User: A tyrosine on the target lies where the heavy and light chains of my antibody Fv meet. The target is an RNA polymerase sigma factor 70 region 4 type 2 domain-containing protein from Holdemanella.

Target sequence: MIMRIIVLAKLKTTNLIKEVVYINKANRLKEVRPNDALILIKSVGLRKKYEQVLIMRYVYDMSCTEIADALHMEAQTIRNRVCKARKMFDKYVSNL

Starting antibody: VH: DVQLQESGPSLVKPSQTLSLTCSVTGDSISSRWWSWIRKFPGNRLEYMGYVNSRGRTVYNPSLKSRISITRDTSKNQYYLDLNSVTTEDTATYYCANGPFGYWGQGTLVTVSA VL: DIVLTQSPATLSVTPGNSVSLSCRASQSVDNFLHWYQQKSHESPRLLIKYASILESGIPSRFSGSGSGTDFTLSINSVETEDFGMYFCQQILRFPFTFGGGTKLEIK

Computed backbone of the complex, before any changes:
């Protein structure tokens, strides 16, 4: 499986280029190094509650149940928050 | 409740491979991510790496090329291999789950000629 | 790597008094910071997760605050069982680094 990485966000100021990866959905973050995925997520500028669950879900591959346990929240609340955060991420990367 | 227990040798000679086992009860290792952490003399803690629920590993760059974390889901165990050890690898080694709420009791490994 | 600096290195307190322990990060870790207690010959014990969330089973006299680079662990009315080492850990950027610790001891 060939990974290509596009590092966005303040990307004009970073030179983190390994391979070219077309990131068009949050699920593609699982194909990159954790710290590169972190940089891309932070570039979106989401509210902290959404950014937090994206990092947990897509950088560190925590399930929604694991995130809910870690934050002492209901699993359904986390599933809804991840879903909303994912849609905002996907919209951001599709407009690049 | 989840319980973790480290096992392996307490004494390893320089240049050998340090191999440890973490035995997990109360949860399946395939459903969570699992870590190795060590504490050096002098109370310095170092995060070594993890294996996630999908079997992918991420290692501290300070241990690059020397570390391997593997798992055996049929035994509900995961493993640390640290190659080419020196006396600087003397530490108490812990296994822990990814959210770090559950830790093993720790096992002291001494590297000495 | 993100460096976490804990201060003071040692904190002496009379039981019943309140204390605050500091952890400062070399760059922002958002709220991705955990606090641990470790007593002699024991494993680390998670107290506070994500800067301010109290772990289940931890007494309510423990609390955490802060975000970004400056974090505080507070213990209201210290009890004799609270003496030991306290560590912070950031879990935002791999590798997940730890602070050097604060020793809480009886005055």
């Amino acid at each position: 499986m060939i990974m290509r990485i596009i590092v966005l966000a303040k990307l004009k100021t970073t030179n983190l280029i390994k391979e070219v990866v077309y990131i068009n959905k949050a699920n593609r973050l699982k194909e990159v190094r954790p710290n590169d995925a972190l940089i891309l997520i932070k570039s979106v500028g989401l509210r902290k509650k959404y950014e937090q669950v994206l990092i947990m879900r897509y950088v560190y591959d925590m399930s929604c149940t694991e995130i809910a346990d870690a934050l002492h929240m209901e699993a359904q609340t986390i599933r809804n928050r991840v879903c909303k955060a994912r849609k905002m991420f996907d919209k951001y990367v599709s407009n690049l | 409740d989840v319980q973790l227990q480290e096992s392996g040798p307490s004494l390893v000679k320089p240049s050998q491979t340090l191999s440890l086992t973490c035995s997990v009860t109360g949860d399946s290792i395939s459903s969570r991510w699992w870590s190795w952490i060590r504490k050096f003399p002098g109370n310095r803690l170092e995060y070594m790496g993890y294996v996630n629920s999908r079997g992918r590993t991420v290692y501290n760059p300070s241990l690059k090329s020397r570390i391997s974390i593997t798992r055996d889901t049929s035994k509900n165990q995961y493993y640390l291999d640290l190659n080419s050890v020196t006396t600087e690898d003397t530490a108490t080694y812990y296994c822990a789950n990814g959210p770090f709420g559950y830790w093993g009791q720790g096992t002291l490994v001494t590297v000495s000629a | 790597d993100i460096v976490l600096t804990q201060s003071p290195a040692t904190l002496s307190v009379t039981p019943g008094n309140s204390v605050s322990l500091s952890c400062r990060a070399s760059q922002s870790v958002d709220n991705f910071l955990h606090w641990y207690q470790q007593k002699s010959h024991e494993s680390p014990r998670l107290l506070i997760k994500y800067a301010s969330i109290l772990e289940s089973g931890i007494p309510s006299r423990f609390s955490g605050s802060g975000s970004g680079t400056d974090f505080t662990l507070s213990i209201n009315s210290v009890e004799t069982e609270d003496f030991g080492m306290y560590f912070c850990q950031q879990i935002l950027r791999f590798p997940f680094t730890f602070g050097g610790g604060t020793k809480l001891e009886i005055k």

How is that tyrosine held?

Advisor: All structures and binding effects here are computed, and would take experiments to confirm. Numbered sequentially along each chain, with no antibody scheme, the tyrosine is target Tyr60. Heavy Trp33 and light Phe96 rest against it, and the backbone of light Leu92 hydrogen-bonds to it. To one side, heavy CDR-H2 reaches target Lys30 and Asp61. To the other, the light chain covers target Ile55, Met56 and Leu71.

User: Call the best design so far the template. How does the first candidate, light Ile91→Thr + light Phe96→Leu, compare?

Advisor: It outperforms the start in silico and becomes the template. Light Thr91 only grazes target Tyr60, as isoleucine did, while light Leu96 keeps the phenylalanine's contact with that ring. Heavy Pro99 now meets the tyrosine too, and backbone hydrogen bonds appear from heavy Ser53 to target Asp61 and from light Leu54 to target His72. Smaller side chains may let the surfaces settle together, though neither swap can be credited alone.

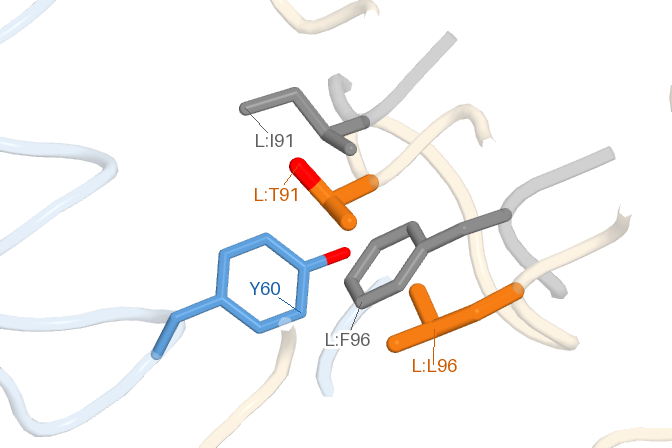
Light Ile91→Thr + light Phe96→Leu beside target Tyr60, with old side chains gray, new ones orange and target residues blue. Only one of the repeated predictions is pictured each time, with dashes for its possible hydrogen bonds; the description keeps to bonds found in a majority of the models.

User: What does heavy Phe100→Thr do?

Advisor: It ranks about level with the template, which stays. In CDR-H3, heavy Phe100 lies against target Met62, whereas threonine finds no lasting partner. That hydrophobic contact appears to contribute little.

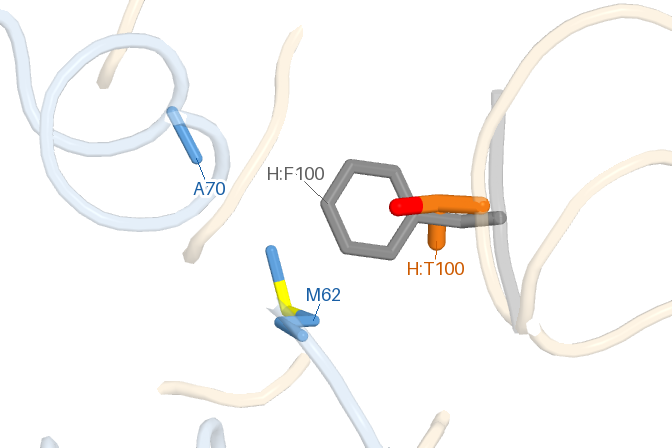
Heavy Phe100→Thr with target Met62 and Ala70.

User: And light Ile53→Arg?

Advisor: This candidate ranks lower and is not kept. In CDR-L2, light Ile53 sits against target Leu71 and His72. Arginine keeps both contacts and adds a hydrogen bond to the leucine's backbone. Across the interface, however, heavy Arg54 loses its salt bridge to target Glu31 and lies near the like charge of target Lys30. That distant change may outweigh the local gain.

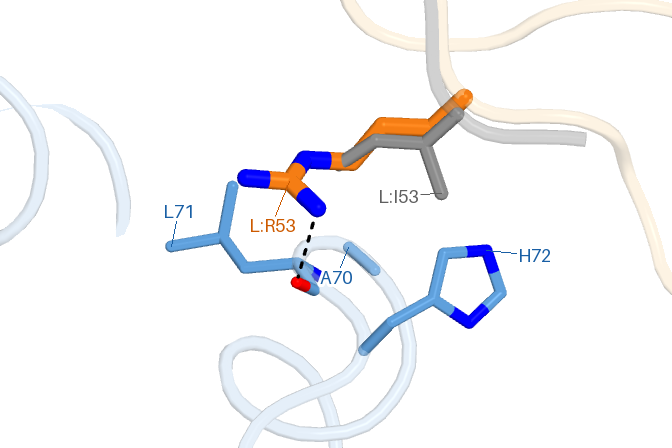
Light Ile53→Arg with target Ala70, Leu71 and His72.

User: How about light Ile53→Ala + light Phe94→Val?

Advisor: The pair scores below the template and is dropped. Light Ala53 reaches target His72 but no longer Leu71. In CDR-L3, light Val94 preserves both the contact with target Pro34 and the backbone hydrogen bond to target Asn35. Elsewhere, heavy Ser53 loses its backbone bond to target Asp61, and light Leu96 leaves target Tyr60. Alanine's short reach is a plausible cause, but the swaps are not separated.

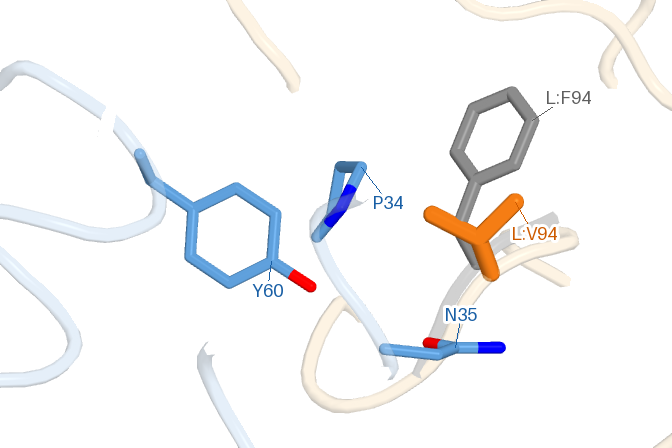
Light Phe94→Val with target Pro34, Asn35 and Tyr60.

User: What happens with heavy Arg56→Phe?

Advisor: It comes out far behind in the prediction, so arginine stays. Heavy Arg56, in CDR-H2, lies along target Glu31 and Val32 and hydrogen-bonds to their backbone. Phenylalanine spreads further, onto target Arg33 and Pro34, but its ring cannot donate those bonds. The salt bridge from heavy Arg54 to target Glu31 also disappears. Broader packing seems a poor substitute for polar anchoring here.

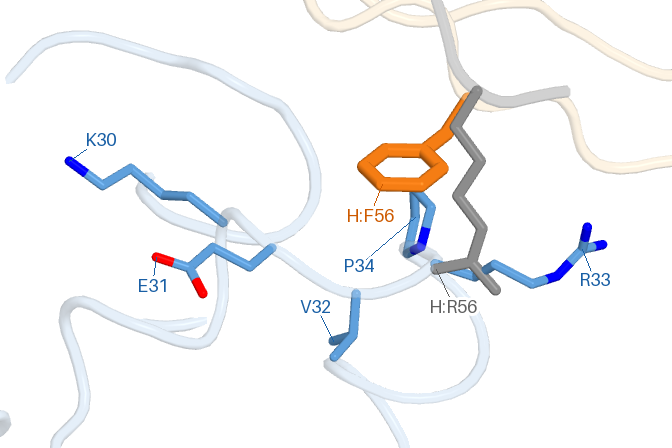
Heavy Arg56→Phe along target Lys30 to Pro34, with the old binder overlaid on the new pose.

User: And the combination heavy Arg56→Phe + light Leu92→Ala?

Advisor: It also underperforms by a wide margin in silico, leaving the template unchanged. Heavy Phe56 again lacks the bonds to the target backbone. In CDR-L3, light Leu92 nestles against target Leu38 and Lys42 and bonds through its backbone to target Tyr60, while alanine only skims them. Light Asp30 loses its salt bridge to target Lys42 as well. Since the heavy swap is costly by itself, alanine's share is uncertain.

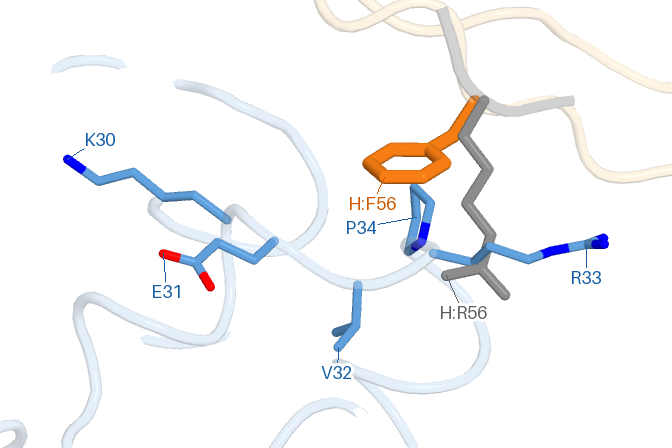
Heavy Arg56→Phe near target Glu31, Val32, Arg33 and Pro34, with the old binder superimposed on the new pose.

User: What about light Phe32→Ile?

Advisor: That swap is expected to reduce affinity sharply and is not adopted. Light Phe32, in CDR-L1, covers target Gln52, Ile55 and Met56 on a helix. Isoleucine leaves this patch for target Tyr60, and the bond from light Leu54 to target His72 is lost. Hydrophobicity alone seems insufficient: the flat ring probably spans the helix surface as a short, branched side chain cannot.

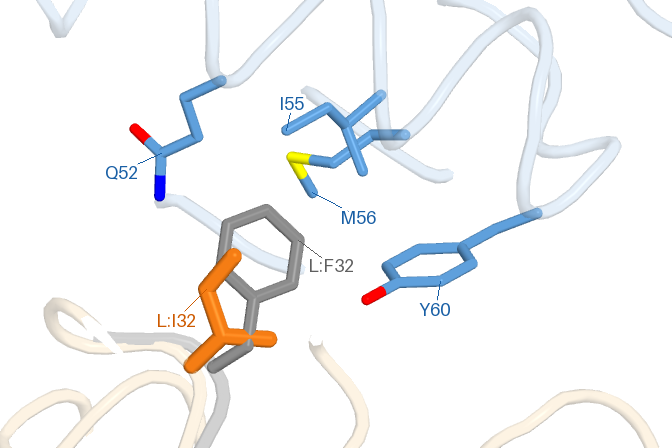
Light Phe32→Ile with target Gln52, Ile55, Met56 and Tyr60.

User: How does light Ile53→Val + light Leu96→Tyr fare?

Advisor: It ranks lower, so the template holds. Light Val53 keeps target His72 but gives up Leu71, as alanine did. Light Tyr96 merely brushes target Pro34 and Tyr60, where leucine rested against the tyrosine. Light Phe32, Tyr50 and Thr91 gain contacts with target Tyr60, but light Phe32 leaves target Met56 and light Tyr50 leaves target Ala70. Thinner coverage of the helices may be the cost, and either swap could cause it.

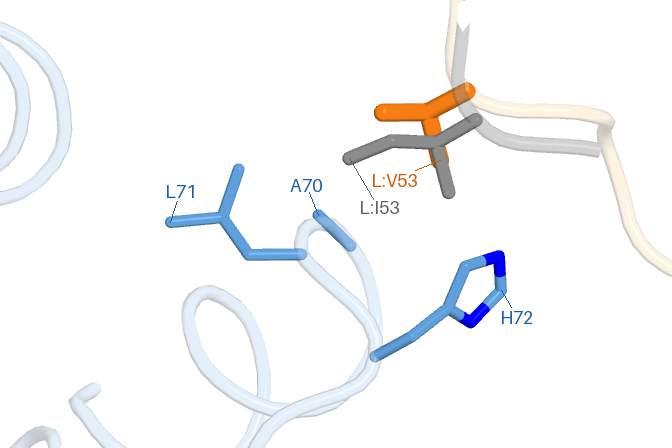
Light Ile53→Val with target Ala70, Leu71 and His72.

User: What does heavy Trp33→Leu give?

Advisor: It is expected to enhance affinity, and this candidate becomes the template. In CDR-H1, leucine touches target Tyr60 and Asp61 just as tryptophan did, and heavy Asn52 now also rests against that aspartate. The large indole is apparently unnecessary, and a compact hydrophobic side chain may give CDR-H2 room to approach.

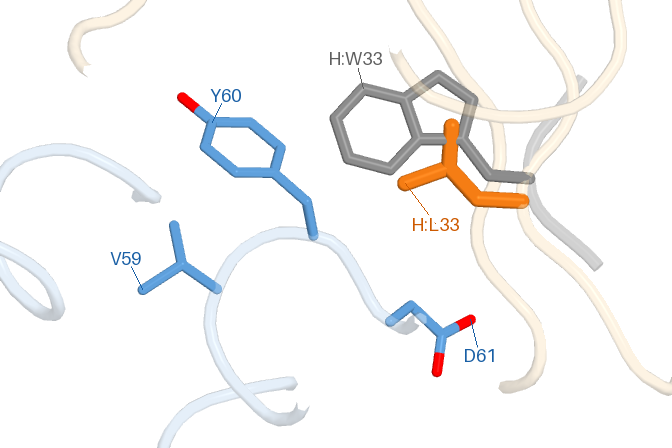
Heavy Trp33→Leu with target Val59, Tyr60 and Asp61.

User: On that template, what about heavy Arg54→Lys + light Phe94→Met?

Advisor: The prediction is essentially a tie, and neither swap is carried forward. Heavy Lys54 stays against target Lys30 but lacks arginine's salt bridge to target Glu31 and its bond to the backbone of target Asn27. Light Met94 reproduces phenylalanine's contacts with target Pro34 and Asn35. The arginine's polar links may be dispensable, unless methionine offsets their loss. That is a reason for caution in blaming earlier results on this salt bridge.

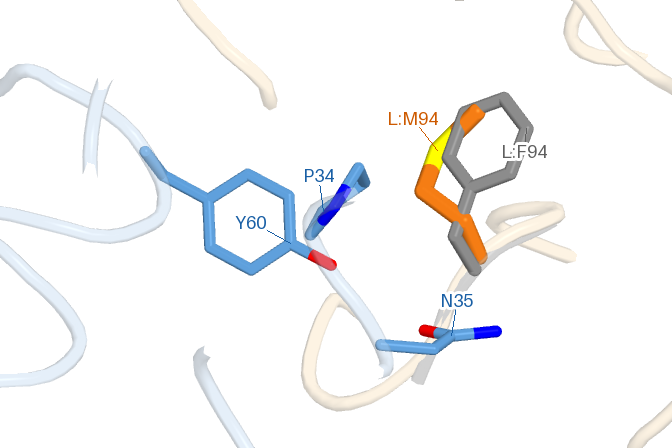
Light Phe94→Met with target Pro34, Asn35 and Tyr60.

User: And heavy Tyr50→Trp + light Ile53→Phe?

Advisor: This candidate comes out behind in the prediction and is set aside. Heavy Tyr50, in CDR-H2, leans on target Tyr60, whereas tryptophan meets target Pro34 instead. Light Phe53 retains isoleucine's contacts with target Leu71 and His72. Despite some gains elsewhere, heavy Leu33 parts from target Asp61, heavy Arg32 stops packing against target Glu66, and heavy Asn52 loses its bond to the backbone of target Lys30. Added bulk at either position may displace the heavy loops.

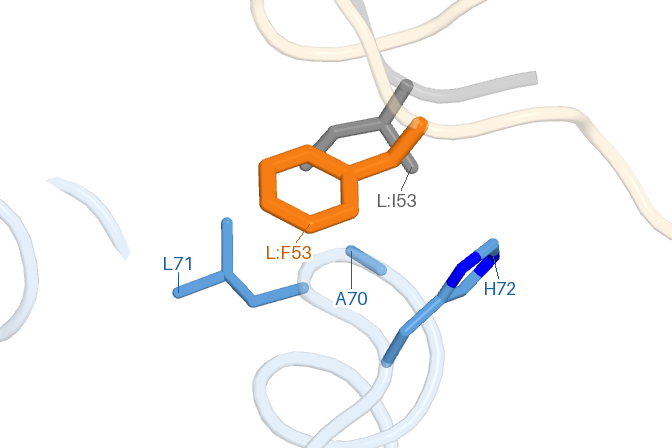
Light Ile53→Phe with target Ala70, Leu71 and His72.

User: What comes of heavy Arg56→Phe + light Leu92→Phe?

Advisor: It scores far below the template, which stands. Heavy Phe56 gains target Pro34 but forfeits the bond to the backbone of target Glu31. Light Phe92 keeps leucine's contacts with target Lys42 and Ile55 but loses Leu38, and its backbone bond moves from target Tyr60 to Lys42. Losing the arginine could explain the drop, and the larger light residue does not rescue it.

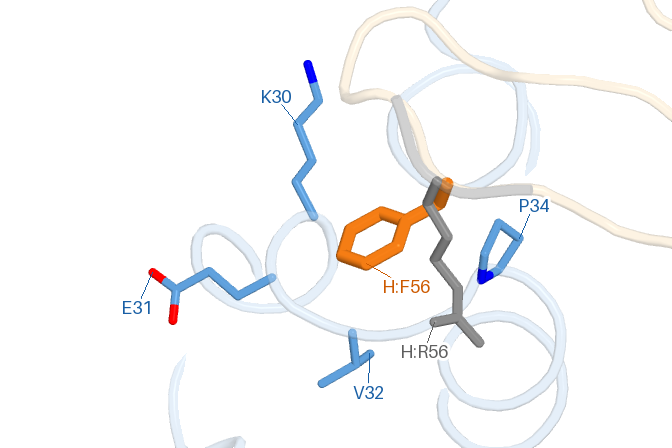
Heavy Arg56→Phe with target Lys30, Glu31, Val32 and Pro34, the old binder overlaid on the new pose.

User: How about heavy Asn52→Leu + light Phe32→Met?

Advisor: The pair ranks far lower and is discarded. Heavy Leu52 still touches target Asp61, but its nonpolar side chain cannot replace asparagine's hydrogen bond to the backbone of target Lys30. Neighbouring heavy Arg54 also lets go of target Lys30 and Glu31. Light Met32 only grazes target Ile55 and Tyr60, giving up the ring's broad contact with the helix. Both changes plausibly contribute.

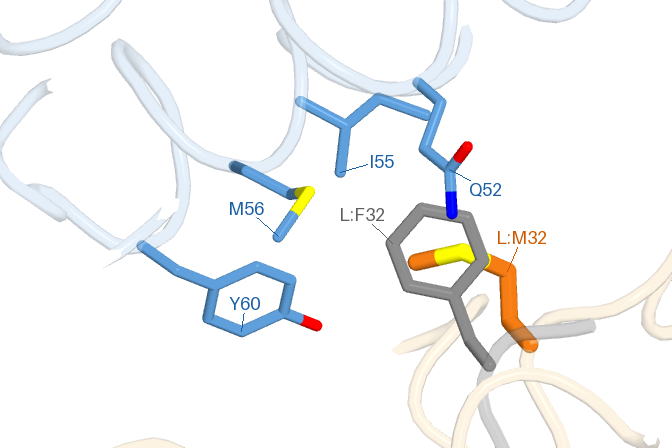
Light Phe32→Met with target Gln52, Ile55, Met56 and Tyr60.

User: What about heavy Leu33→Phe + light Phe32→Tyr?

Advisor: A large reduction in affinity is predicted, so the template stays. Heavy Phe33 keeps target Tyr60 but loses Asp61. Light Tyr32 holds target Ile55 without Gln52 or Met56, while light Tyr50 slips off target Leu71 and light Leu92 off target Ile55. The added hydroxyl may fit the helix patch poorly, although the heavy swap could share the blame.

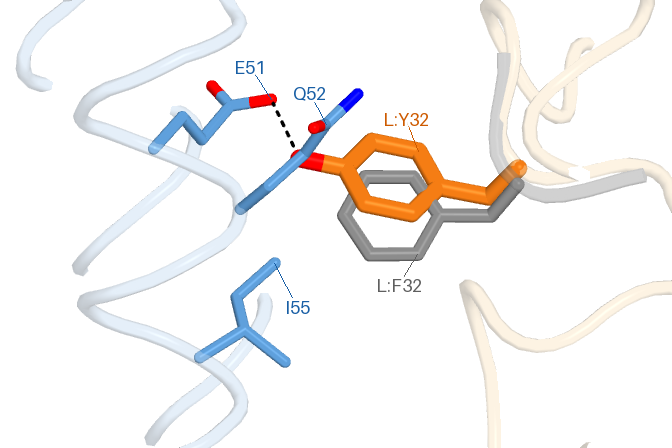
Light Phe32→Tyr with target Glu51, Gln52 and Ile55, the old binder superimposed on the new pose.

User: And heavy Ser53→Tyr?

Advisor: It underperforms in silico, and serine is retained. Heavy Ser53, in CDR-H2, hydrogen-bonds to target Asp61 through both backbone and side chain. Tyrosine touches that aspartate and target Lys30, but hydrogen-bonds only to the lysine. Heavy Asn52 loses its hold on both residues. A small hydroxyl close to the backbone seems better placed to meet the carboxylate.

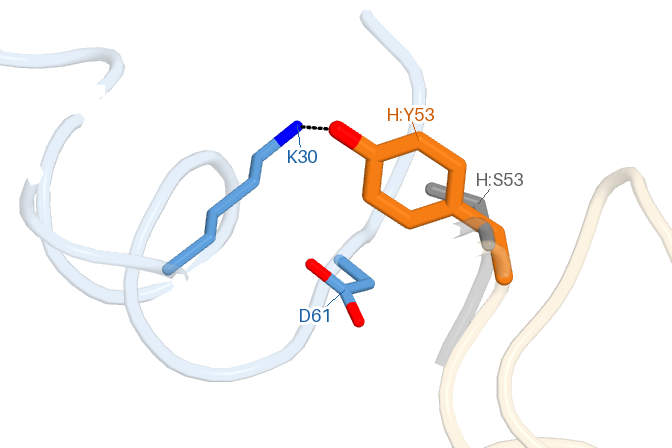
Heavy Ser53→Tyr with target Lys30 and Asp61.

User: Which design leads overall?

Advisor: The one carrying heavy Trp33→Leu + light Ile91→Thr + light Phe96→Leu. It ranks far higher than the start, and its interface is predicted with confidence.

Its sequence: VH: DVQLQESGPSLVKPSQTLSLTCSVTGDSISSRLWSWIRKFPGNRLEYMGYVNSRGRTVYNPSLKSRISITRDTSKNQYYLDLNSVTTEDTATYYCANGPFGYWGQGTLVTVSA VL: DIVLTQSPATLSVTPGNSVSLSCRASQSVDNFLHWYQQKSHESPRLLIKYASILESGIPSRFSGSGSGTDFTLSINSVETEDFGMYFCQQTLRFPLTFGGGTKLEIK

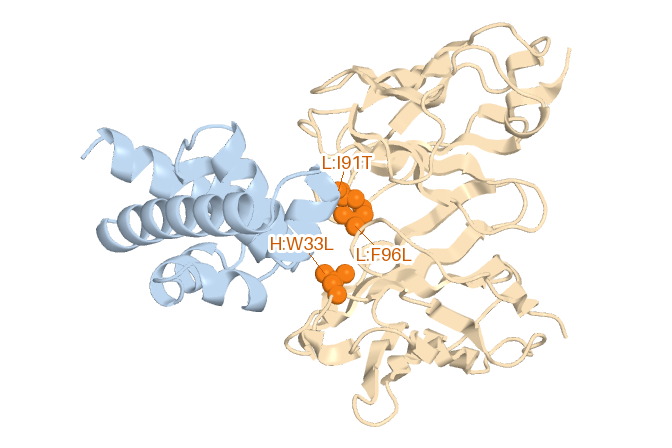
The whole final complex, with the target pale blue, the binder pale orange and side chains that differ from the start as orange spheres.

User: So what does this target want from a binder?

Advisor: Around target Tyr60, the predictions favor compact side chains: leucine at heavy 33 and, as a pair, threonine at light 91 with leucine at light 96. Heavy Tyr50 and Pro99 line the same site.

On the helices, they favor light Phe32 over target Gln52, Ile55 and Met56, and light Ile53 against target Leu71 and the adjoining His72. Every candidate replacing either falls behind, by a wide margin for light Phe32. Light Leu92 appears to suit target Leu38 and Lys42, though it is never changed alone.

In heavy CDR-H2, they favor hydrogen-bond donors: heavy Arg56 for the backbone around target Glu31, heavy Ser53 for target Asp61, and probably heavy Asn52 for the backbone of target Lys30. Heavy Phe100 looks more tolerant of change, as perhaps do heavy Arg54 and light Phe94. The predictions argue against crowding target Tyr60 with larger rings, uncovering the hydrophobic helix patches, or trading well-placed hydrogen bonds for aromatic packing.